# Antibody substitutions against a MIP18 family-like protein

The target is a MIP18 family-like domain-containing protein from Betaproteobacteria.

Target sequence: MTKEAAAASDRSALDEEQVRDVLRQVIDPEVGRDIVSLGLVYRVEVAPGSLVIEMTMTSPACPMGDMIVDDVHAALARVLPDTIGPDIRLVWEPPWNPSMMDEATKQHFGWTPE

Starting antibody Fv, numbered sequentially along each chain: VH: QVQLQESGPGLVKPSETLSLTCTVSGFSIRYGFYHWVRQAPGKGLEWLGVISSIGYTLYNTPFTSRLTISVDTSKNQFSLKLSSVTAADTAVYYCARQLLGPIDHWGQGTLVTVSS VL: EIVLTQSPDFQSVTPKEKVTITCRASQSVGTYLHWYQQKPDQSPKLLIKHATTLDSGIPSRFSGSGSGTDFTLTINSLEAEDAATYYCQQNGNDQWTFGQGTKLEIK

Modelled complex:
Amino acid sequence: MTKEAAAASDRSALDEEQVRDVLRQVIDPEVGRDIVSLGLVYRVEVAPGSLVIEMTMTSPACPMGDMIVDDVHAALARVLPDTIGPDIRLVWEPPWNPSMMDEATKQHFGWTPE
Amino acid sequence: QVQLQESGPGLVKPSETLSLTCTVSGFSIRYGFYHWVRQAPGKGLEWLGVISSIGYTLYNTPFTSRLTISVDTSKNQFSLKLSSVTAADTAVYYCARQLLGPIDHWGQGTLVTVSS
Amino acid sequence: EIVLTQSPDFQSVTPKEKVTITCRASQSVGTYLHWYQQKPDQSPKLLIKHATTLDSGIPSRFSGSGSGTDFTLTINSLEAEDAATYYCQQNGNDQWTFGQGTKLEIK
Repeated sequence: MTKEAAAASDRSALDEEQVRDVLRQVIDPEVGRDIVSLGLVYRVEVAPGSLVIEMTMTSPACPMGDMIVDDVHAALARVLPDTIGPDIRLVWEPPWNPSMMDEATKQHFGWTPE
Repeated sequence: QVQLQESGPGLVKPSETLSLTCTVSGFSIRYGFYHWVRQAPGKGLEWLGVISSIGYTLYNTPFTSRLTISVDTSKNQFSLKLSSVTAADTAVYYCARQLLGPIDHWGQGTLVTVSS
Repeated sequence: EIVLTQSPDFQSVTPKEKVTITCRASQSVGTYLHWYQQKPDQSPKLLIKHATTLDSGIPSRFSGSGSGTDFTLTINSLEAEDAATYYCQQNGNDQWTFGQGTKLEIK
């Protein structure tokens, strides 16, 4: 599926799915998969002039957490107007678990739910 | 299939530096987090620290002055140096990979004895 | 530091019986608690991840439960090969800790 690749550079009113598509550029260096496929993005809230993202890590003891948050900011900065400062929140509830990954990622890691 | 193998001297003199290398095969060390855990004879597991492929580390607090963990992605290896060892550092040393939360693969372990 | 206290330290058990091992954390670790099995003279092996999820290839007689501070590992219908030392481990903060271990022996 071809996104309208030229369309996003000046839009001030991204919807939640468009934001999630941007966040797929952010790779968790532990896993080598994007944070959306890993189920790390819990909530995307888009409102006039604001963007809130609640996200997590695969564990709280992740030494790379600040780097991933910085990568989220950088990815969003490429598509948001300067007037929107996204609010990126690291949250730990609910605790992340492998069942939150998408089906392709689960299959890649051989995860079999019970 | 992922394998981890510890290597290094099994005997180290007191006050010297214990140095071990873990070779990872079947998986690129560019991914995952890589741990050292030790087990003194007859005792439980003790976490030493962790490193990412780009050099970020966390150390168990009592070891921060003596412990260095490093990574060499070109060799698919990571290493442990523990300085100023005493007999209390005699243990089996395990390297291990963390992926998706827990440690999911362990090396076979190597005994290091600190003795004159 | 989050201290994990396992109970019991040691248990001699009969094959086919149910075994329960507990792990209590000194402060909440959410579900960032994992269980490992270590047979004599072997490396530890992951059994249960994220408190309740069996790792791939682990027999269904093993199960995990709990969250926060109180966790349980259960072995339904113990087999002789389950003689081992069991450890809980938390990564709810940046100082990983293990429980002291629970050794199971077969009568």

All structures and binding effects here are computed by a predictive model rather than measured.

## Light-chain tyrosine 32 to leucine

In CDR-L1, Tyr32 rests against target Ser59, Pro60 and Pro95. Can leucine do the same job?

The substitution is predicted to destabilize the complex severely, leaving no reliable binding arrangement, so tyrosine stays. A flat aromatic ring probably fits against the prolines better than a branched side chain does.

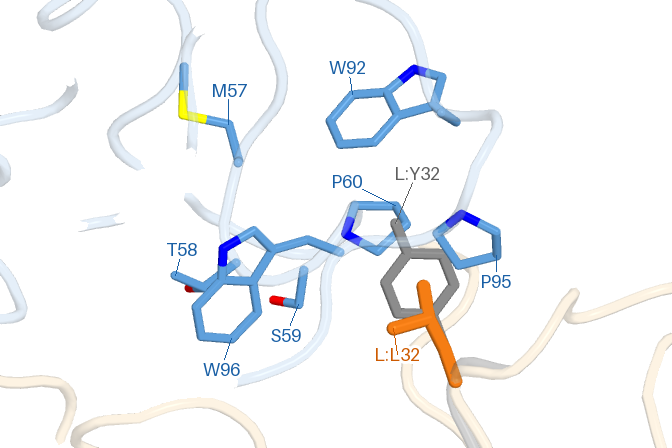
Light-chain tyrosine 32 (gray) to leucine (orange), overlaid on the earlier pose, with target residues including Ser59, Pro60 and Pro95 in blue. These views use one predicted model apiece and draw its polar contacts as dashes; only those that persist from model to model count as bonds in the text.

## Light-chain asparagine 93 to glycine

Asn93 in CDR-L3 only grazes target Ala61. What happens when glycine replaces it?

Computed binding goes up, and Gly93 enters the working design. Both it and light-chain Asn91 now form backbone-to-backbone hydrogen bonds with target Ala61, while heavy-chain Val50 meets target Pro63. Glycine's flexibility may let the two backbones align.

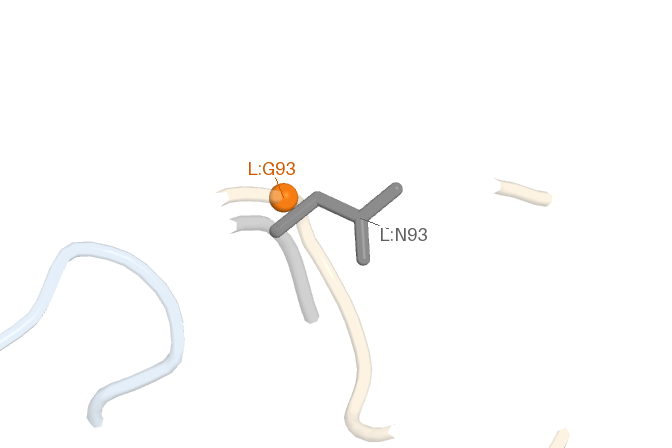
Light-chain asparagine 93 to glycine, with no target residue near enough to draw.

## Light-chain glycine 92 to isoleucine

Next door in CDR-L3, Gly92 brushes target Pro60. How does isoleucine fare there?

The predicted effect is strongly negative, and glycine is retained. No dependable pose emerges; a bulky side chain may crowd Pro60 or distort the loop that bonds to target Ala61.

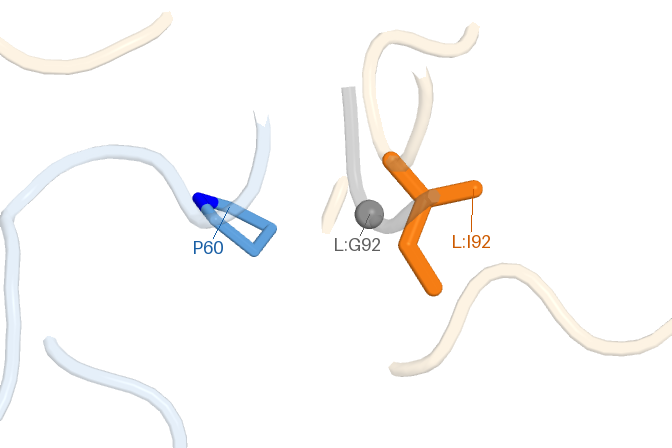
Light-chain glycine 92 to isoleucine, beside target Pro60.

## Heavy-chain tyrosine 31 to valine

Tyr31 in CDR-H1 lies against target Val31 and Gly32. What does shrinking it to valine do?

This step is predicted to boost binding and is carried forward. The valine touches only target Val31, but other contacts shift. Heavy-chain Phe33 reaches target Pro29, and target Glu30 trades its contact with heavy-chain Leu99 for one with heavy-chain Gln98 and a hydrogen bond from the heavy-chain Gly101 backbone. The smaller residue may let this target loop settle closer.

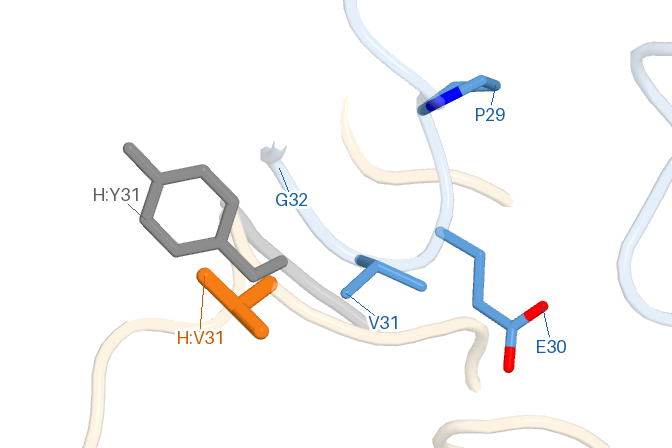
Heavy-chain tyrosine 31 to valine, with target Pro29, Glu30, Val31 and Gly32.

## Heavy-chain leucine 99 to tyrosine

Leu99 in CDR-H3 contacts target Phe109. Does tyrosine suit that aromatic neighbor?

Computed binding falls sharply, and the working design keeps leucine. The variant cannot be placed reliably, perhaps because the longer, polar-tipped ring does not fit the space.

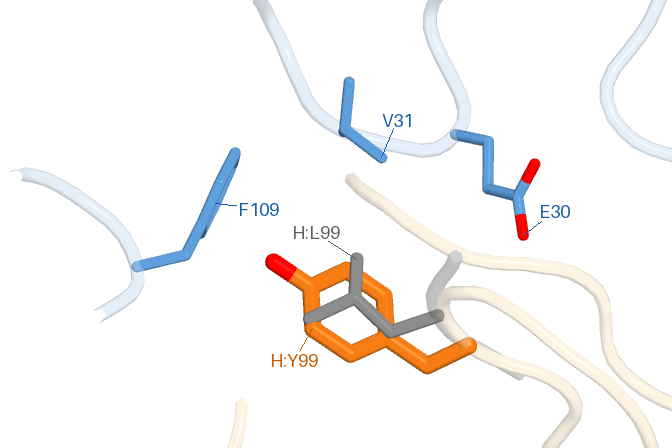
Heavy-chain leucine 99 to tyrosine, near target Glu30, Val31 and Phe109.

## Heavy-chain glutamine 98 to lysine

Gln98, also in CDR-H3, sits against target Glu30. What if lysine brings a positive charge to this acid?

Lysine is predicted to diminish binding greatly, so glutamine remains. There is no trustworthy pose to inspect, but burying a charge may cost more than a salt bridge could repay.

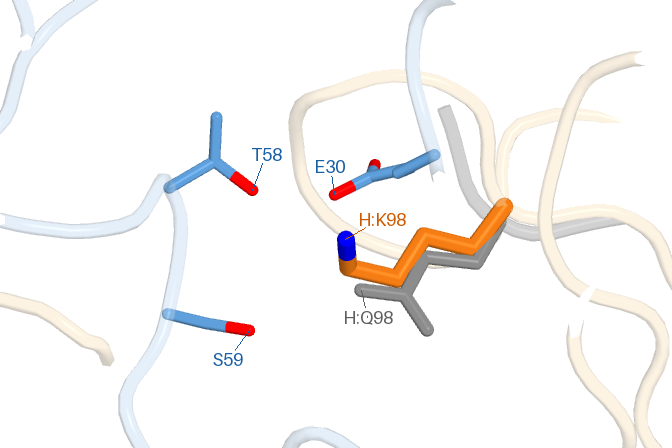
Heavy-chain glutamine 98 to lysine, overlaid on the earlier pose, with target Glu30, Thr58 and Ser59.

## Heavy-chain threonine 57 to phenylalanine

Thr57 in CDR-H2 makes glancing contact with target Pro63. Does a phenylalanine ring change things?

Computed binding is essentially unchanged, and threonine stays. The ring also just skims Pro63. New contacts elsewhere, including a hydrogen bond between heavy-chain Gln98 and target Glu30, bring no net predicted benefit.

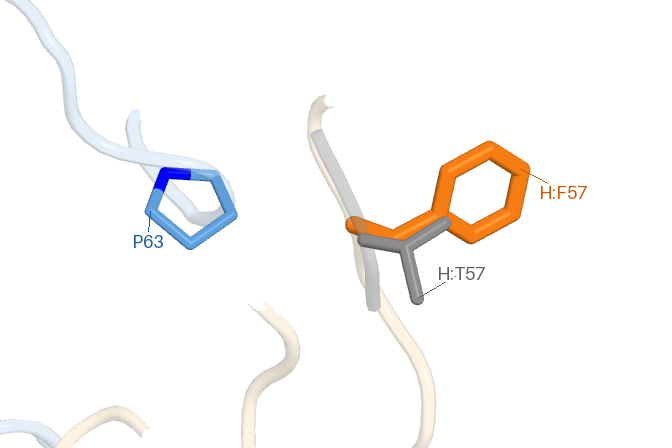
Heavy-chain threonine 57 to phenylalanine, beside target Pro63.

## Light-chain glycine 93 to asparagine

The backbone of Gly93 in CDR-L3 bonds to target Ala61. What does restoring asparagine do, now that heavy-chain Val31 is present?

The predicted effect is negative, so glycine is kept. Asparagine loses that hydrogen bond and only brushes target Pro60 and Ala61, while heavy-chain contacts with target Pro29, Glu30 and Pro63 thin out. This again suggests that glycine helps the backbones pair.

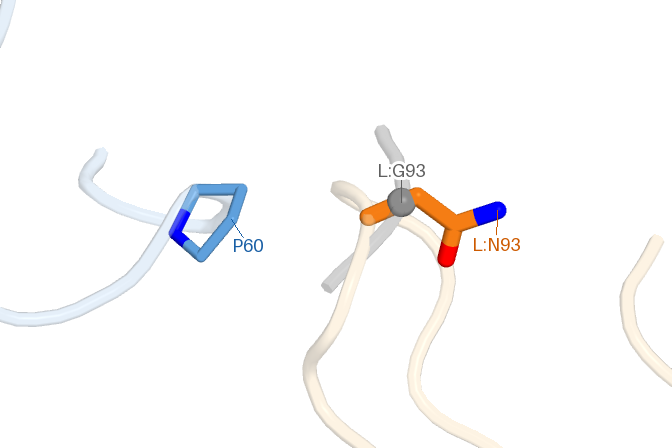
Light-chain glycine 93 to asparagine, near target Pro60.

## Light-chain tyrosine 32 to arginine

Tyr32 in CDR-L1 now hydrogen-bonds to the backbone of target Trp96, besides touching target Ser59, Pro60 and Pro95. Can arginine, another hydrogen-bond donor, stand in?

Computed binding drops steeply, with no credible pose, and tyrosine holds its place. Since leucine also fares badly, the site probably needs the ring, possibly with its hydroxyl.

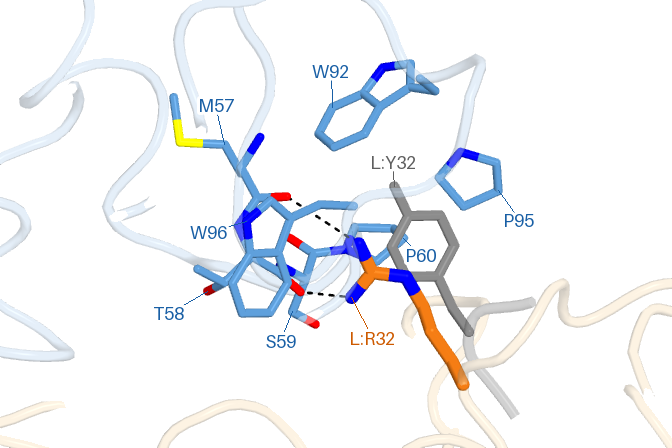
Light-chain tyrosine 32 to arginine, among target residues including Pro60, Pro95 and Trp96.

## Light-chain glutamine 95 to isoleucine

Gln95 in CDR-L3 scarcely reaches target Ala61. Is isoleucine a good exchange?

It is predicted to destabilize the complex markedly and is set aside. Isoleucine makes no consistent target contact. Light-chain Thr53 picks up target Trp111, but light-chain Asn91 loses its backbone bond to Ala61 and heavy-chain Phe33 leaves target Pro29. Glutamine may support the shape of CDR-L3.

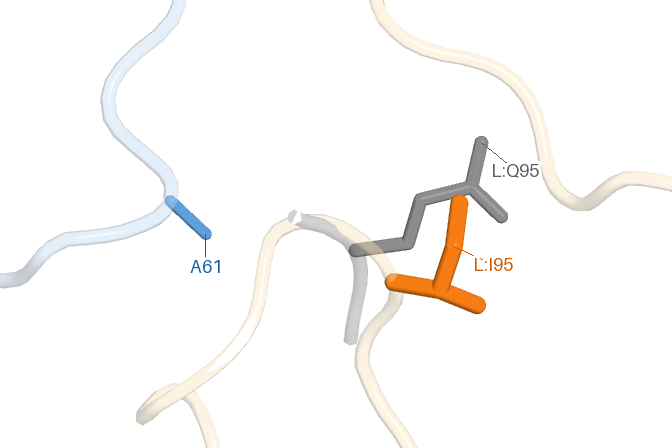
Light-chain glutamine 95 to isoleucine, beside target Ala61.

## Heavy-chain threonine 57 to leucine

Back in CDR-H2, Thr57 still grazes target Pro63. What does leucine do here?

This step has a large negative predicted effect and yields no reliable pose, so threonine remains. Size alone cannot be the cause, since phenylalanine is tolerated, and the contacts do not explain the difference.

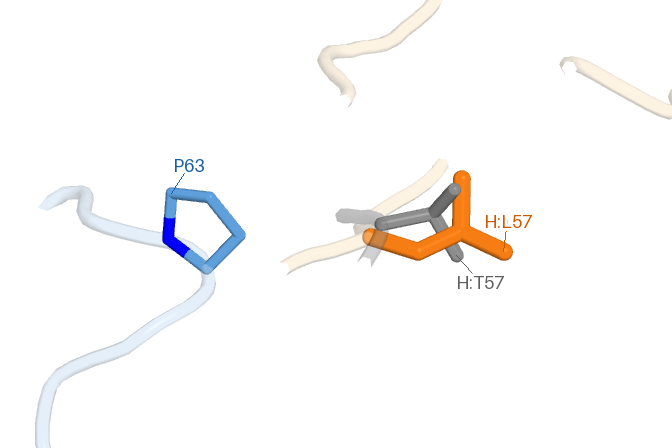
Heavy-chain threonine 57 to leucine, overlaid on the earlier pose, with target Pro63.

## Heavy-chain phenylalanine 33 to arginine

Phe33 in CDR-H1 spans two target loops, touching Pro29 and Glu30 in one and Cys62, Pro63 and Met64 in the other. With an acid so near, how does arginine compare?

Arginine is predicted to diminish binding greatly and is not kept. It forms a salt bridge with Glu30 and a hydrogen bond to the target Ala61 backbone, but gives up the ring's other contacts. Glu30 also loses its hydrogen bond from the heavy-chain Leu100 backbone. The charge pair apparently cannot offset these losses.

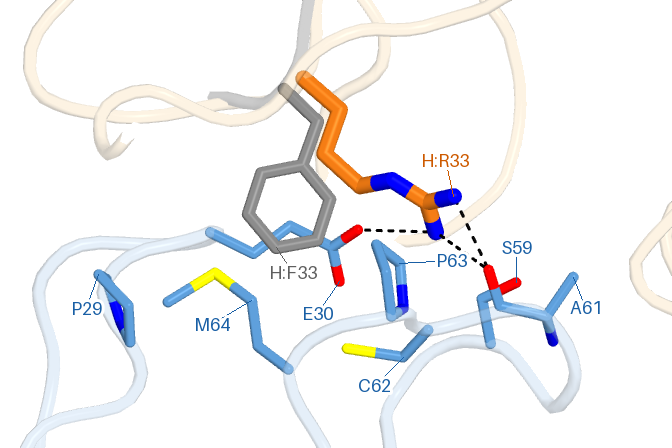
Heavy-chain phenylalanine 33 to arginine, with target residues including Glu30, Ala61 and Pro63.

## Heavy-chain phenylalanine 33 to lysine

Could lysine, a slimmer cation, replace Phe33 between the same two target loops?

Computed binding again goes far down, this time without a dependable pose. Phenylalanine stays, and both results suggest that the site prefers a broad nonpolar surface to a positive charge.

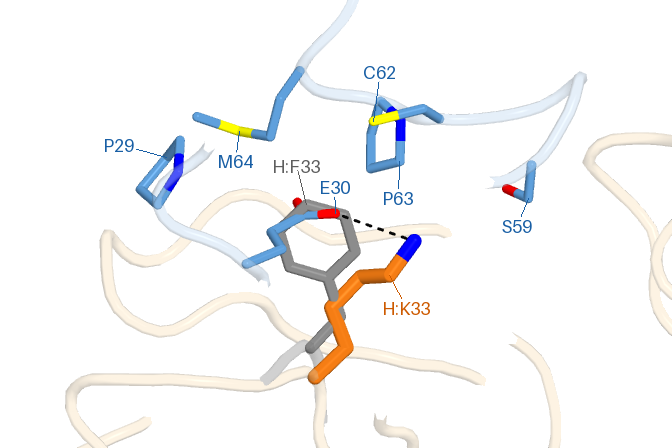
Heavy-chain phenylalanine 33 to lysine, with target residues including Pro29, Glu30 and Met64.

## Heavy-chain tyrosine 56 to arginine

Tyr56 in CDR-H2 leans on target Pro63 and Met64. What comes of arginine at this nonpolar patch?

The substitution is predicted to stabilize the complex and joins the working design. Arginine keeps both contacts and extends to Met67 in a target helix. Heavy-chain Val31 also gains target Gly32, and light-chain Thr53 gains target Trp111. No salt bridge appears, so the benefit may come from the side chain's reach.

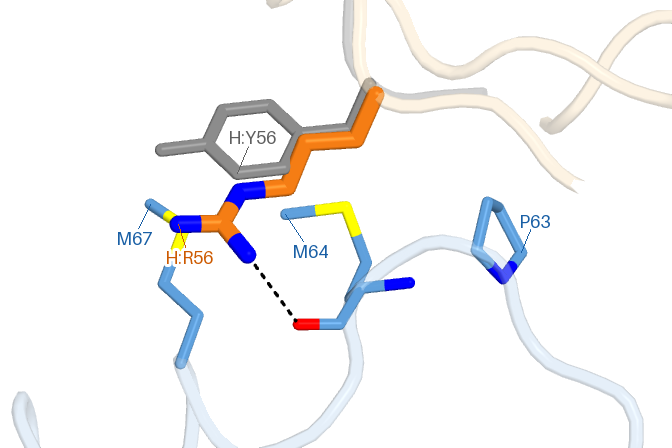
Heavy-chain tyrosine 56 to arginine, with target Pro63, Met64 and Met67.

## Heavy-chain proline 102 to valine

Pro102 in CDR-H3 has no lasting contact with the target. Does changing it to valine matter?

The predicted effect is positive, and valine is adopted. It makes no consistent contact either, but heavy-chain Gln98 gains a hydrogen bond to target Glu30. Removing proline's constraint may let the loop adjust, though that bond also appears with heavy-chain Phe57 without benefit, so it is an incomplete explanation.

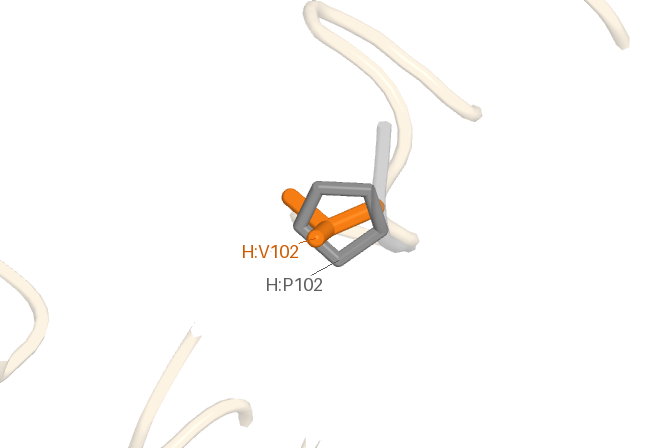
Heavy-chain proline 102 to valine, with no target residue near enough to draw.

## What does this target want from a binder?

The best design combines light-chain Gly93 with heavy-chain Val31, Arg56 and Val102. Its computed binding is far better than that of the starting antibody, and its interface is modelled with confidence.

Final sequence: VH: QVQLQESGPGLVKPSETLSLTCTVSGFSIRVGFYHWVRQAPGKGLEWLGVISSIGRTLYNTPFTSRLTISVDTSKNQFSLKLSSVTAADTAVYYCARQLLGVIDHWGQGTLVTVSS VL: EIVLTQSPDFQSVTPKEKVTITCRASQSVGTYLHWYQQKPDQSPKLLIKHATTLDSGIPSRFSGSGSGTDFTLTINSLEAEDAATYYCQQNGGDQWTFGQGTKLEIK

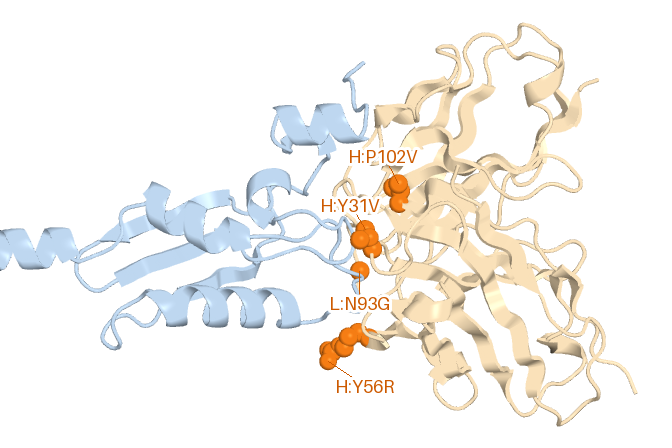
The final complex, with the target pale blue, the binder pale orange and side chains that differ from the start as orange spheres.

The predictions favor aromatic rings at heavy-chain Phe33 and light-chain Tyr32, against the target's proline-bearing loops. They also favor heavy-chain Leu99 and Leu100 near target Phe109, and the nonpolar surfaces of heavy-chain Ile54 and the long Arg56 side chain along target Met64 and Met67.

The favored polar contacts use neutral partners. Target Glu30 takes hydrogen bonds from heavy-chain Gln98 and the CDR-H3 backbone, while target Ala61 pairs with the CDR-L3 backbone. Light-chain Gly92, Gly93 and Gln95, along with valines at heavy-chain 31 and 102, appear to support this arrangement.

The predictions argue against positive charges at heavy-chain 33 or 98, tyrosine at heavy-chain 99, and added bulk at the CDR-L3 glycines. They also urge caution where contact is faint, since isoleucine at light-chain 95 and leucine at heavy-chain 57 each sharply lower computed binding.